User: The target is a DUF1364 domain-containing protein from Comamonas serinivorans.

Target sequence: MGVMFTQLLKEEAHRNRALLDMARERPCLMRVKGVCRNGMQTTVAAHSNQAKHGKGAMRKANDEWSVWACYPCHVWLDQGMASREAKRKAFDEAHARQVRAWEKVAADPSEKAQSREAARWALGQLARPH

Starting binder sequence: QNEEESYQELMDRLHQRLRKIYQQYIKQNPGGKSYEEAFERFVEIAEKFMPRVPARYDKRRRKKKRRKKKKQ

Predicted structure:
Amino acid sequence: MGVMFTQLLKEEAHRNRALLDMARERPCLMRVKGVCRNGMQTTVAAHSNQAKHGKGAMRKANDEWSVWACYPCHVWLDQGMASREAKRKAFDEAHARQVRAWEKVAADPSEKAQSREAARWALGQLARPH
Amino acid sequence: QNEEESYQELMDRLHQRLRKIYQQYIKQNPGGKSYEEAFERFVEIAEKFMPRVPARYDKRRRKKKRRKKKKQ
């Protein structure tokens, strides 16, 4: 088996378009104090900046390491002047909220099947040992 | 690259466009008050400039069509 083929399969295993798109019109879970406007029209999946979550110079963190963030919170995480440690702490706290939100989506029969499946995928990725 | 752009991809593309504006403003206004002013202006621009999602993902457009048909 070629190394290139194996790398493509591993990369796809950490990417889920439906998971990221689920953020559309969701509440902000990043909730940076003094920054957050909870503008649901701007919510996106904001990826972790932490290398242990798969972040590299030319690579976003794995999709299960993302949080629903309104645009002001997203910009704060990417471009804000806060220290690296402050951003890591805020992201980790927000990601705990995000995991609970995915659990609720996965368990909610009123959610679209695509969203429930994506939430289950994210929870499964996080349950795997490293 | 003939595939339709997803919601996340569209929002990422908008973010990259606005990022240059924000970076230039920060370079010109380093520090506390200037940083806060730059951030507030950037947020204001981003909220007003948020793109419409592609028609495939436009819930408000589909909702309006249903309401219009129902009222006819």

Advisor: All the structures and binding effects discussed here are computed predictions, and none is a measurement.

User: Does p.His15Arg + p.Tyr57Trp in the binder help or hurt, and what do the old residues touch?

Advisor: His15 in the first helix and Tyr57 in the second have no assignable partners, because the starting binder has no reliable placement on the target. The replacements are predicted to hurt. The candidate's placement is also uncertain, so contacts cannot explain why.

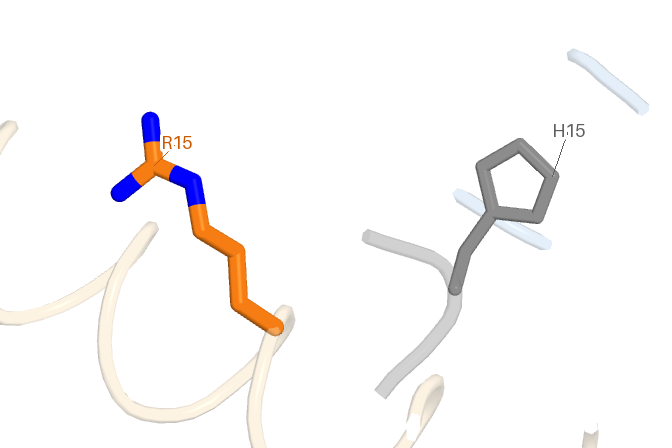
Close-up of p.His15Arg with the old binder laid onto the new pose, no target residue being near enough to draw; close-ups show old side chains in gray, new ones in orange and target residues in blue. Each close-up shows one of several predicted models, with close polar atoms joined by dashes; only those that persist from model to model count as bonds in the text.

User: Does p.Tyr7Glu + p.Tyr35Ala + p.Tyr57Ala, removing unplaced tyrosines from both helices, outperform the parent sequence?

Advisor: No, it underperforms in the prediction and remains unplaced. Losing aromatic rings leaves less surface to bury, but that explanation is only a guess.

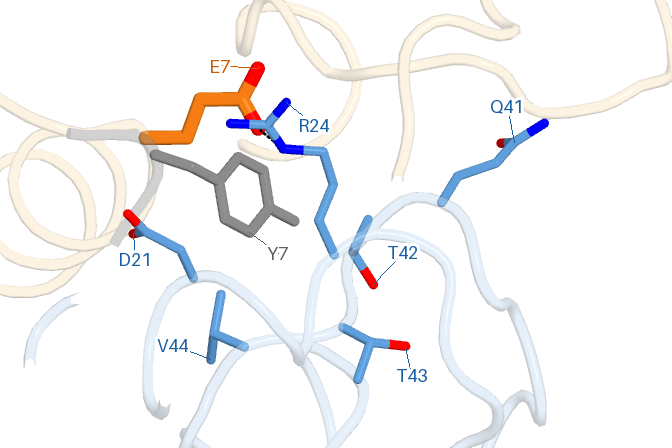
The p.Tyr7Glu site with target Asp21, Arg24, Thr43 and Val44.

User: Would p.His15Arg + p.Tyr35Glu + p.Arg62Lys, at helical positions without known partners, be a gain or a loss?

Advisor: A predicted loss, with no trustworthy pose. Both candidates carrying Arg15 fare worse, though neither tests it alone.

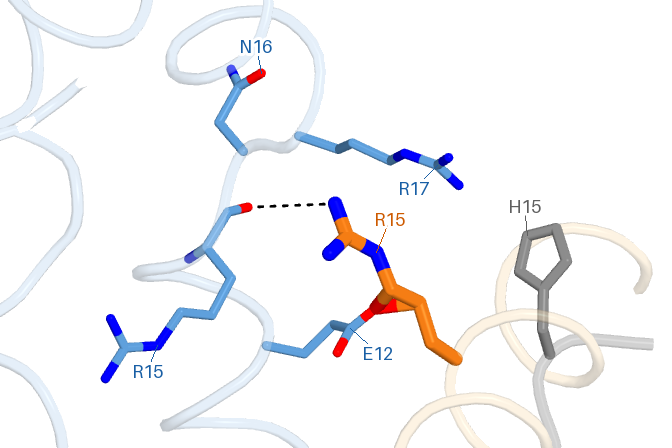
The p.His15Arg site with target Glu12, Arg15, Asn16 and Arg17, the old binder laid onto the new pose.

User: Does p.Glu4Gly + p.Phe39Ala help or hurt? Glu4 is in the opening loop and Phe39 in the second helix, both without defined contacts.

Advisor: It hurts, by prediction. Glycine adds flexibility and alanine gives up a large hydrophobic ring, but with the complex unresolved, neither can be blamed.

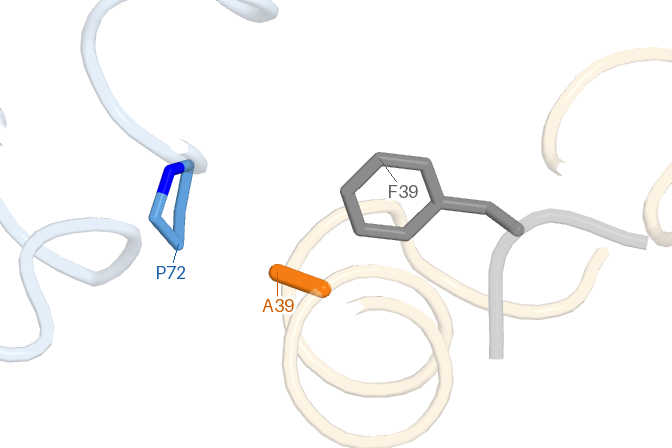
The p.Phe39Ala site with target Pro72, the old binder laid onto the new pose.

User: Does p.Met11Tyr + p.Phe42Ile, changing an unplaced hydrophobic residue in each helix, beat the parent sequence?

Advisor: No, it is expected to underperform. These new side-chain shapes bring no dependable pose from which to read a cause.

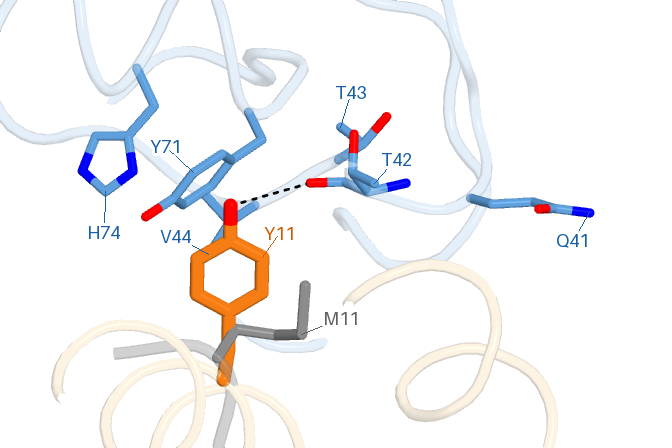
The p.Met11Tyr site with target Thr42, Val44, Tyr71 and His74.

User: Would p.Ala46Val + p.Glu47Lys be a gain or a loss? These second-helix neighbors have no established partners.

Advisor: A computed loss, and the docking stays uncertain. Valine suits helices less than alanine does, and lysine reverses a charge; either could matter.

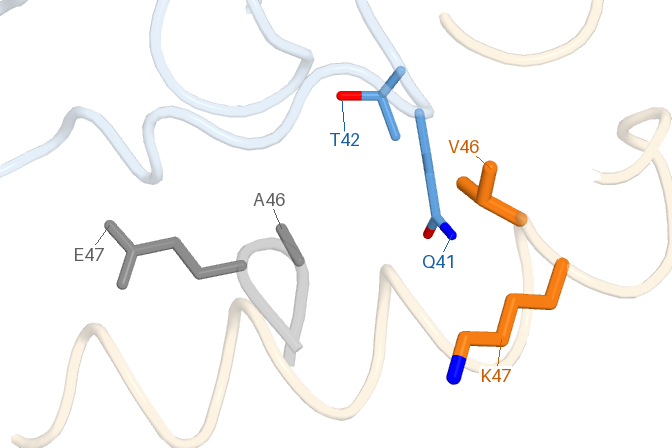
The p.Ala46Val + p.Glu47Lys sites with target Gln41 and Thr42, the old binder laid onto the new pose.

User: Does p.Glu47Ile + p.Arg60Tyr, removing unplaced charges from the second helix, help or hurt?

Advisor: Neither: the predictions are about level. The extra hydrophobic surface finds no convincing site, and the parent sequence stays.

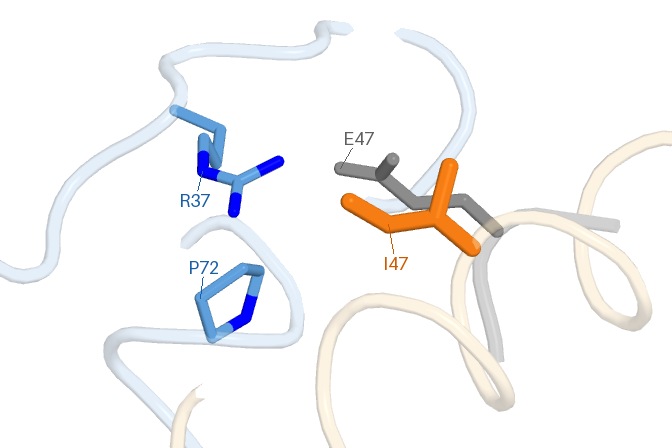
The p.Glu47Ile site with target Arg37 and Pro72.

User: Does p.Glu5Lys + p.Tyr7His outperform the parent sequence? These loop and first-helix positions have no settled contacts.

Advisor: No, it is predicted to underperform. A reversed charge and a smaller, more polar ring leave the binder unplaced and the cause unclear.

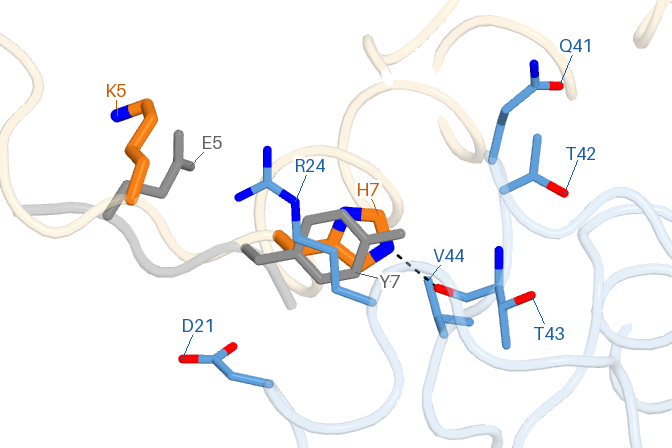
The p.Glu5Lys + p.Tyr7His sites with target Asp21, Arg24, Thr43 and Val44.

User: Would p.Tyr7Lys + p.Tyr57Glu, giving charges to those unplaced tyrosine positions, be a gain or a loss?

Advisor: A modelled loss, still without a credible pose. Glutamate, histidine and lysine at position 7 all appear in poorer candidates, which hints that tyrosine is useful there, although each comes with other replacements.

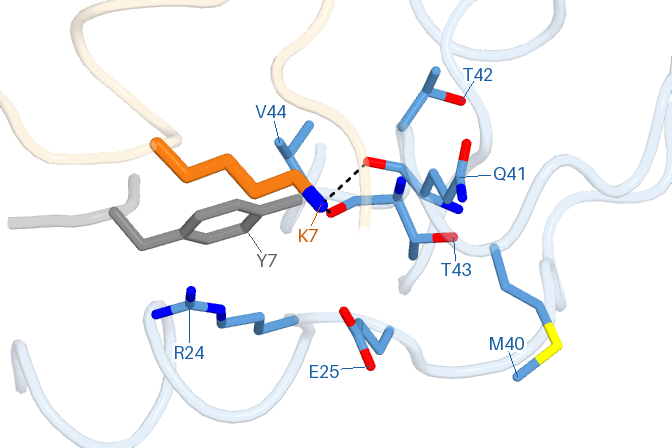
The p.Tyr7Lys site with target Arg24, Glu25, Thr43 and Val44.

User: Does p.Phe39Leu + p.Phe42Leu + p.Lys59Arg help or hurt? All lie in the second helix, with partners unknown.

Advisor: It is expected to hurt. The replacements keep hydrophobicity and charge, so shape may matter, but no firm pose supports that idea.

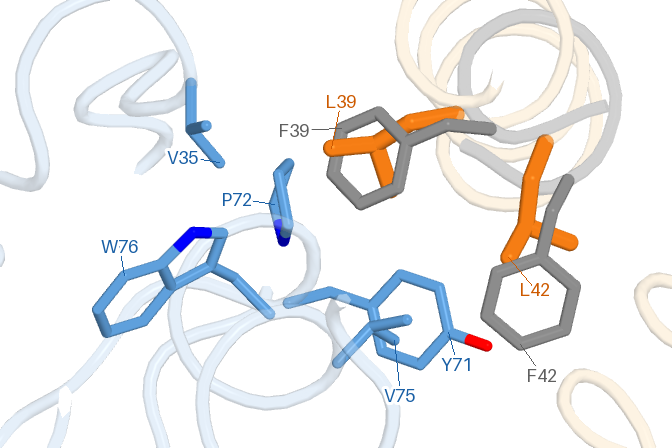
The p.Phe39Leu + p.Phe42Leu sites with target Val35, Tyr71, Val75 and Trp76.

User: Does p.Tyr22Leu + p.Phe39Tyr + p.Val43Arg, at unplaced positions across both helices, outperform the parent sequence?

Advisor: No, the computed result is worse and the placement doubtful. Making positions 39 and 43 more polar might spoil a hydrophobic surface, though Leu22 could also be responsible.

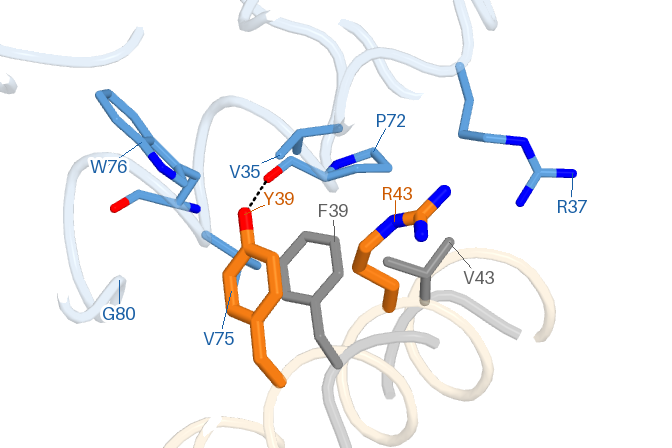
The p.Phe39Tyr + p.Val43Arg sites with target Val35, Pro72, Val75 and Trp76.

User: Would p.Gln8Leu + p.Arg19Phe be a gain or a loss? Both are polar first-helix residues with no assigned contacts.

Advisor: A predicted loss. The added hydrophobic groups do not settle the binder anywhere, so the reason is unknown. The starting design remains the parent sequence.

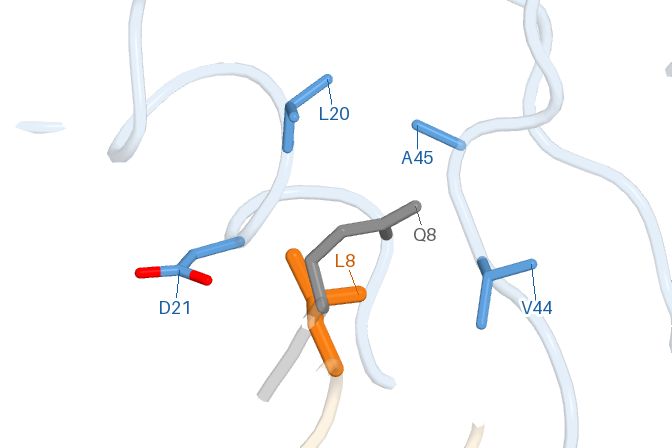
The p.Gln8Leu site with target Leu20, Asp21, Val44 and Ala45.

User: Does p.His15Tyr + p.Tyr35Asp + p.Pro54Leu help or hurt? His15 in the first helix and the other two in the second lack defined partners.

Advisor: It helps by a large predicted margin and becomes the parent sequence. The binder now has a confident pose. Its Tyr15 lies against target Tyr71, His74 and Val75 and hydrogen-bonds to target Asp78. Binder Leu54 rests on target Arg24, while Asp35 makes no lasting contact.

Tyrosine plausibly suits this site because its ring covers a helical surface while its hydroxyl can reach an acidic partner. Removing proline may also steady the second helix. The replacements arrive together, so none earns sole credit.

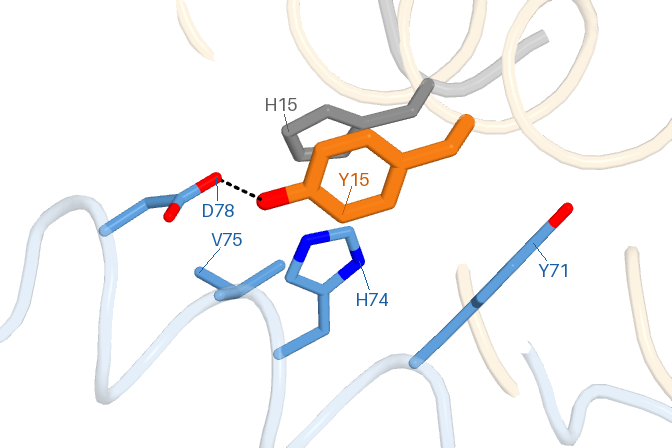
The p.His15Tyr site with target Tyr71, His74, Val75 and Asp78.

User: Does p.Tyr7Trp + p.Tyr15Thr + p.Glu47Val outperform this parent sequence?

Advisor: Besides the Tyr15 contacts just described, binder Tyr7 leans on target Asp21 and Arg24 and hydrogen-bonds to the Thr43 backbone. Binder Glu47 forms a salt bridge with target Arg37 and touches Thr42.

The candidate underperforms badly in the prediction, and the pose becomes unreliable. Threonine lacks tyrosine's reach, valine cannot form a salt bridge, and tryptophan is bulkier and has no hydroxyl. Several anchors are probably disturbed at once, in unknown proportions.

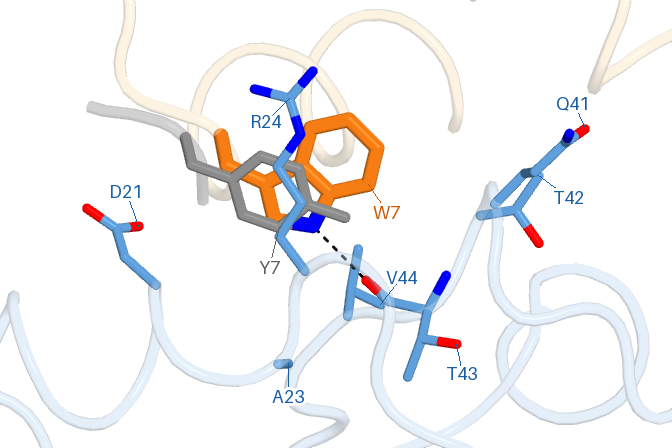
The p.Tyr7Trp site with target Asp21, Arg24, Thr43 and Val44.

User: Would p.Glu4Asp + p.Pro51Ile be a gain or a loss? Binder Glu4 only grazes target Arg17, and Pro51, in the second helix, just brushes target Gln41.

Advisor: A predicted gain, and both replacements carry forward. Asp4 has no stable partner, but Ile51 sits against target Gln41 and Thr42. Binder Tyr7 trades its contact with target Asp21 for Val44, and binder Phe39 gains target Trp76 and Gly80. Binder Gln8 stops packing against target Ala45, and binder Glu40 loses a salt bridge to target Arg37.

Isoleucine offers more packing surface and restores the backbone hydrogen-bond donor that proline lacks. That is a likely contributor, though it is not tested apart from Asp4.

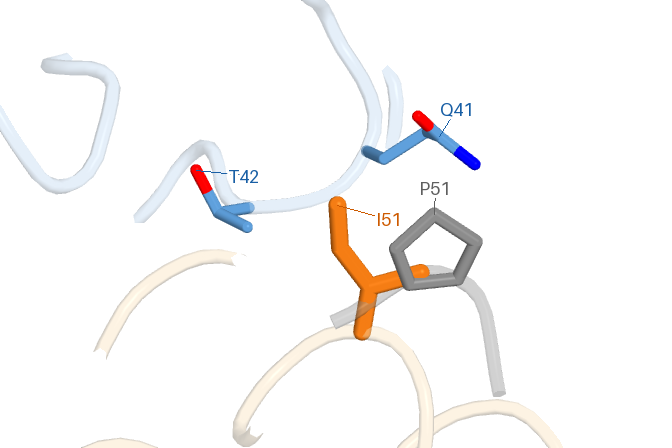
The p.Pro51Ile site with target Gln41 and Thr42, the old binder laid onto the new pose.

User: Does p.Glu9Lys + p.Met11Asn help or hurt? In the binder's first helix, Glu9 has a salt bridge to target Arg17, and Met11 nestles against target Thr42 and Val44.

Advisor: It hurts greatly, by prediction, and no dependable pose survives. Lysine would put a positive charge beside arginine, while the short, polar asparagine would cover the valine poorly. Either or both could explain the drop.

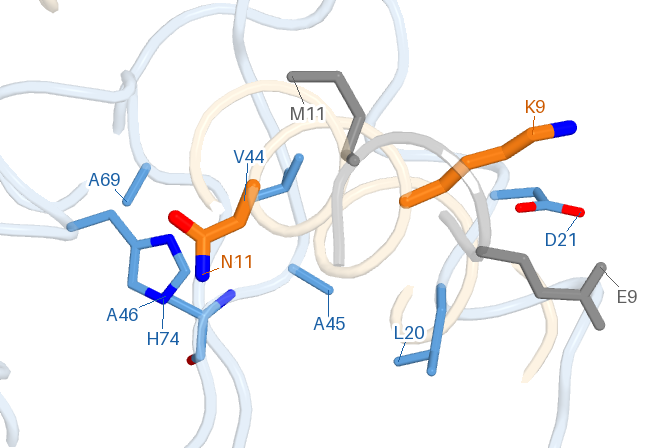
The p.Glu9Lys + p.Met11Asn sites with target Leu20, Asp21, Val44 and His74, the variant laid onto the earlier design's pose.

User: Does p.Glu40Leu + p.Met50Ile outperform the parent sequence? In the second helix, Glu40 has no persistent partner, and Met50 contacts target Thr42 and Tyr71.

Advisor: Yes, it is predicted to outperform, and it becomes the parent sequence. Leu40 meets target Val35, and Ile50 keeps methionine's partners. Binder Phe39 also reaches Val35 while leaving target Gly80, and binder Ile51 loses target Thr42.

An idle charge seems to give way to a small hydrophobic cluster around the target's Val35 loop. The less flexible isoleucine may contribute too; the two effects are not separated.

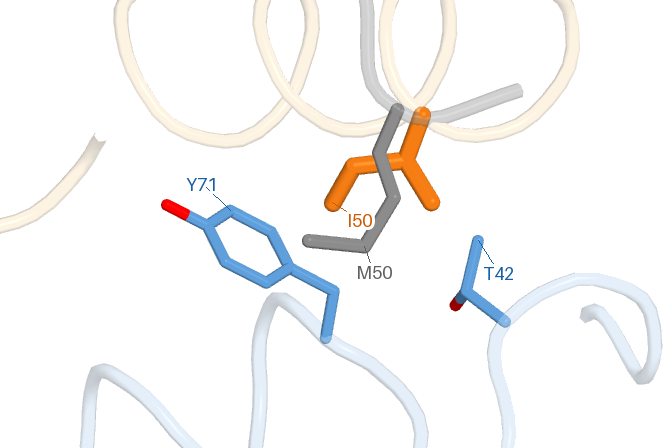
The p.Met50Ile site with target Thr42 and Tyr71.

User: Would p.Ala46Val + p.Ile51Ser be a gain or a loss? Binder Ala46 rests on target Tyr71, and Ile51 on target Gln41.

Advisor: A computed loss, so the parent sequence stays. Val46 still meets Tyr71, but Ser51 hardly reaches Gln41. Binder Tyr15 gives up target Val75 and its hydrogen bond to the His74 backbone, gaining Val44 and a bond to the Thr42 backbone. Binder Tyr7 loses target Val44, and binder Gln8 regains packing on target Ala45.

Serine probably offers too little surface, and valine's extra bulk may shift the helices. Both candidates with Val46 fare worse, but neither isolates it.

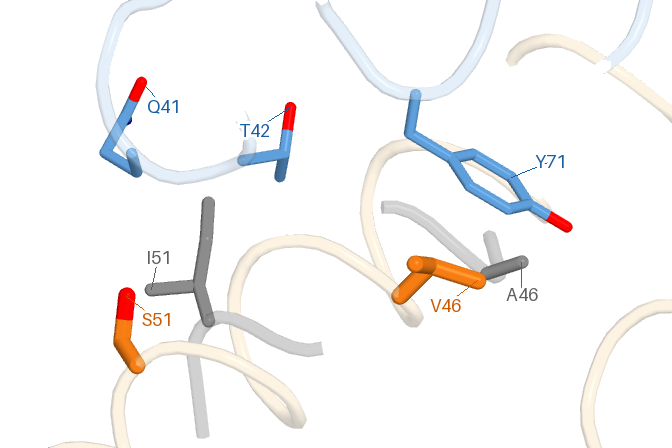
The p.Ala46Val + p.Ile51Ser sites with target Gln41, Thr42 and Tyr71.

User: Which design comes out best overall?

Advisor: The one with p.Glu4Asp + p.His15Tyr + p.Tyr35Asp + p.Glu40Leu + p.Met50Ile + p.Pro51Ile + p.Pro54Leu. It is predicted to bind far better than the start, with a confidently modelled interface.

Final binder sequence: QNEDESYQELMDRLYQRLRKIYQQYIKQNPGGKSDEEAFLRFVEIAEKFIIRVLARYDKRRRKKKRRKKKKQ

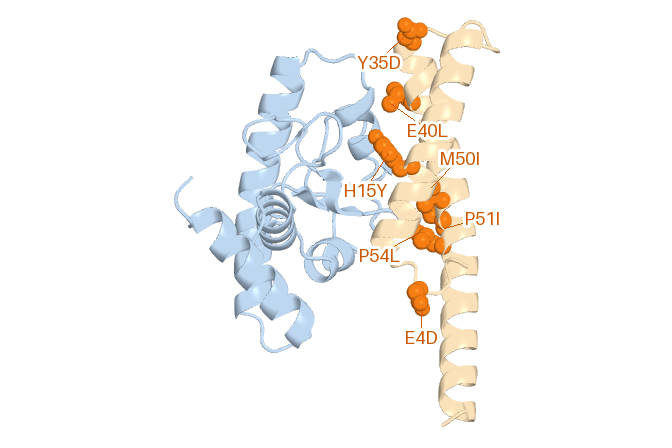
The whole final complex, with the target pale blue, the binder pale orange and side chains that differ from the start as orange spheres.

User: What does this target want from a binder?

Advisor: The predictions favor two helices presenting hydrophobic side chains, bordered by matched charges. On the binder's first helix, they favor tyrosine at 15, covering target Tyr71, His74 and Val75 and bonding to Asp78. Tyrosine at 7 meets target Arg24, Val44 and the Thr43 backbone, while methionine at 11 covers target Thr42 and Val44.

On the second helix, they favor nonpolar residues: Phe39 and Leu40 around target Val35, Val43 against target Tyr71, Pro72 and Val75, a small Ala46 and Ile50 against Tyr71, and Ile51 against target Gln41.

Acidic binder residues suit the target's basic ones, pairing Glu9 with Arg17, Asp12 with Lys60, Glu47 with Arg37 and Asp58 with Arg24. The pairs at 12 and 58 appear in the model but are untested by replacement.

The predictions lean against replacing Tyr7 or Phe39, shrinking Tyr15, putting short polar residues at 11 or 51, enlarging Ala46, placing a positive charge at 9, or keeping the prolines at 51 and 54. Every candidate combines replacements, so each of these preferences is an inference.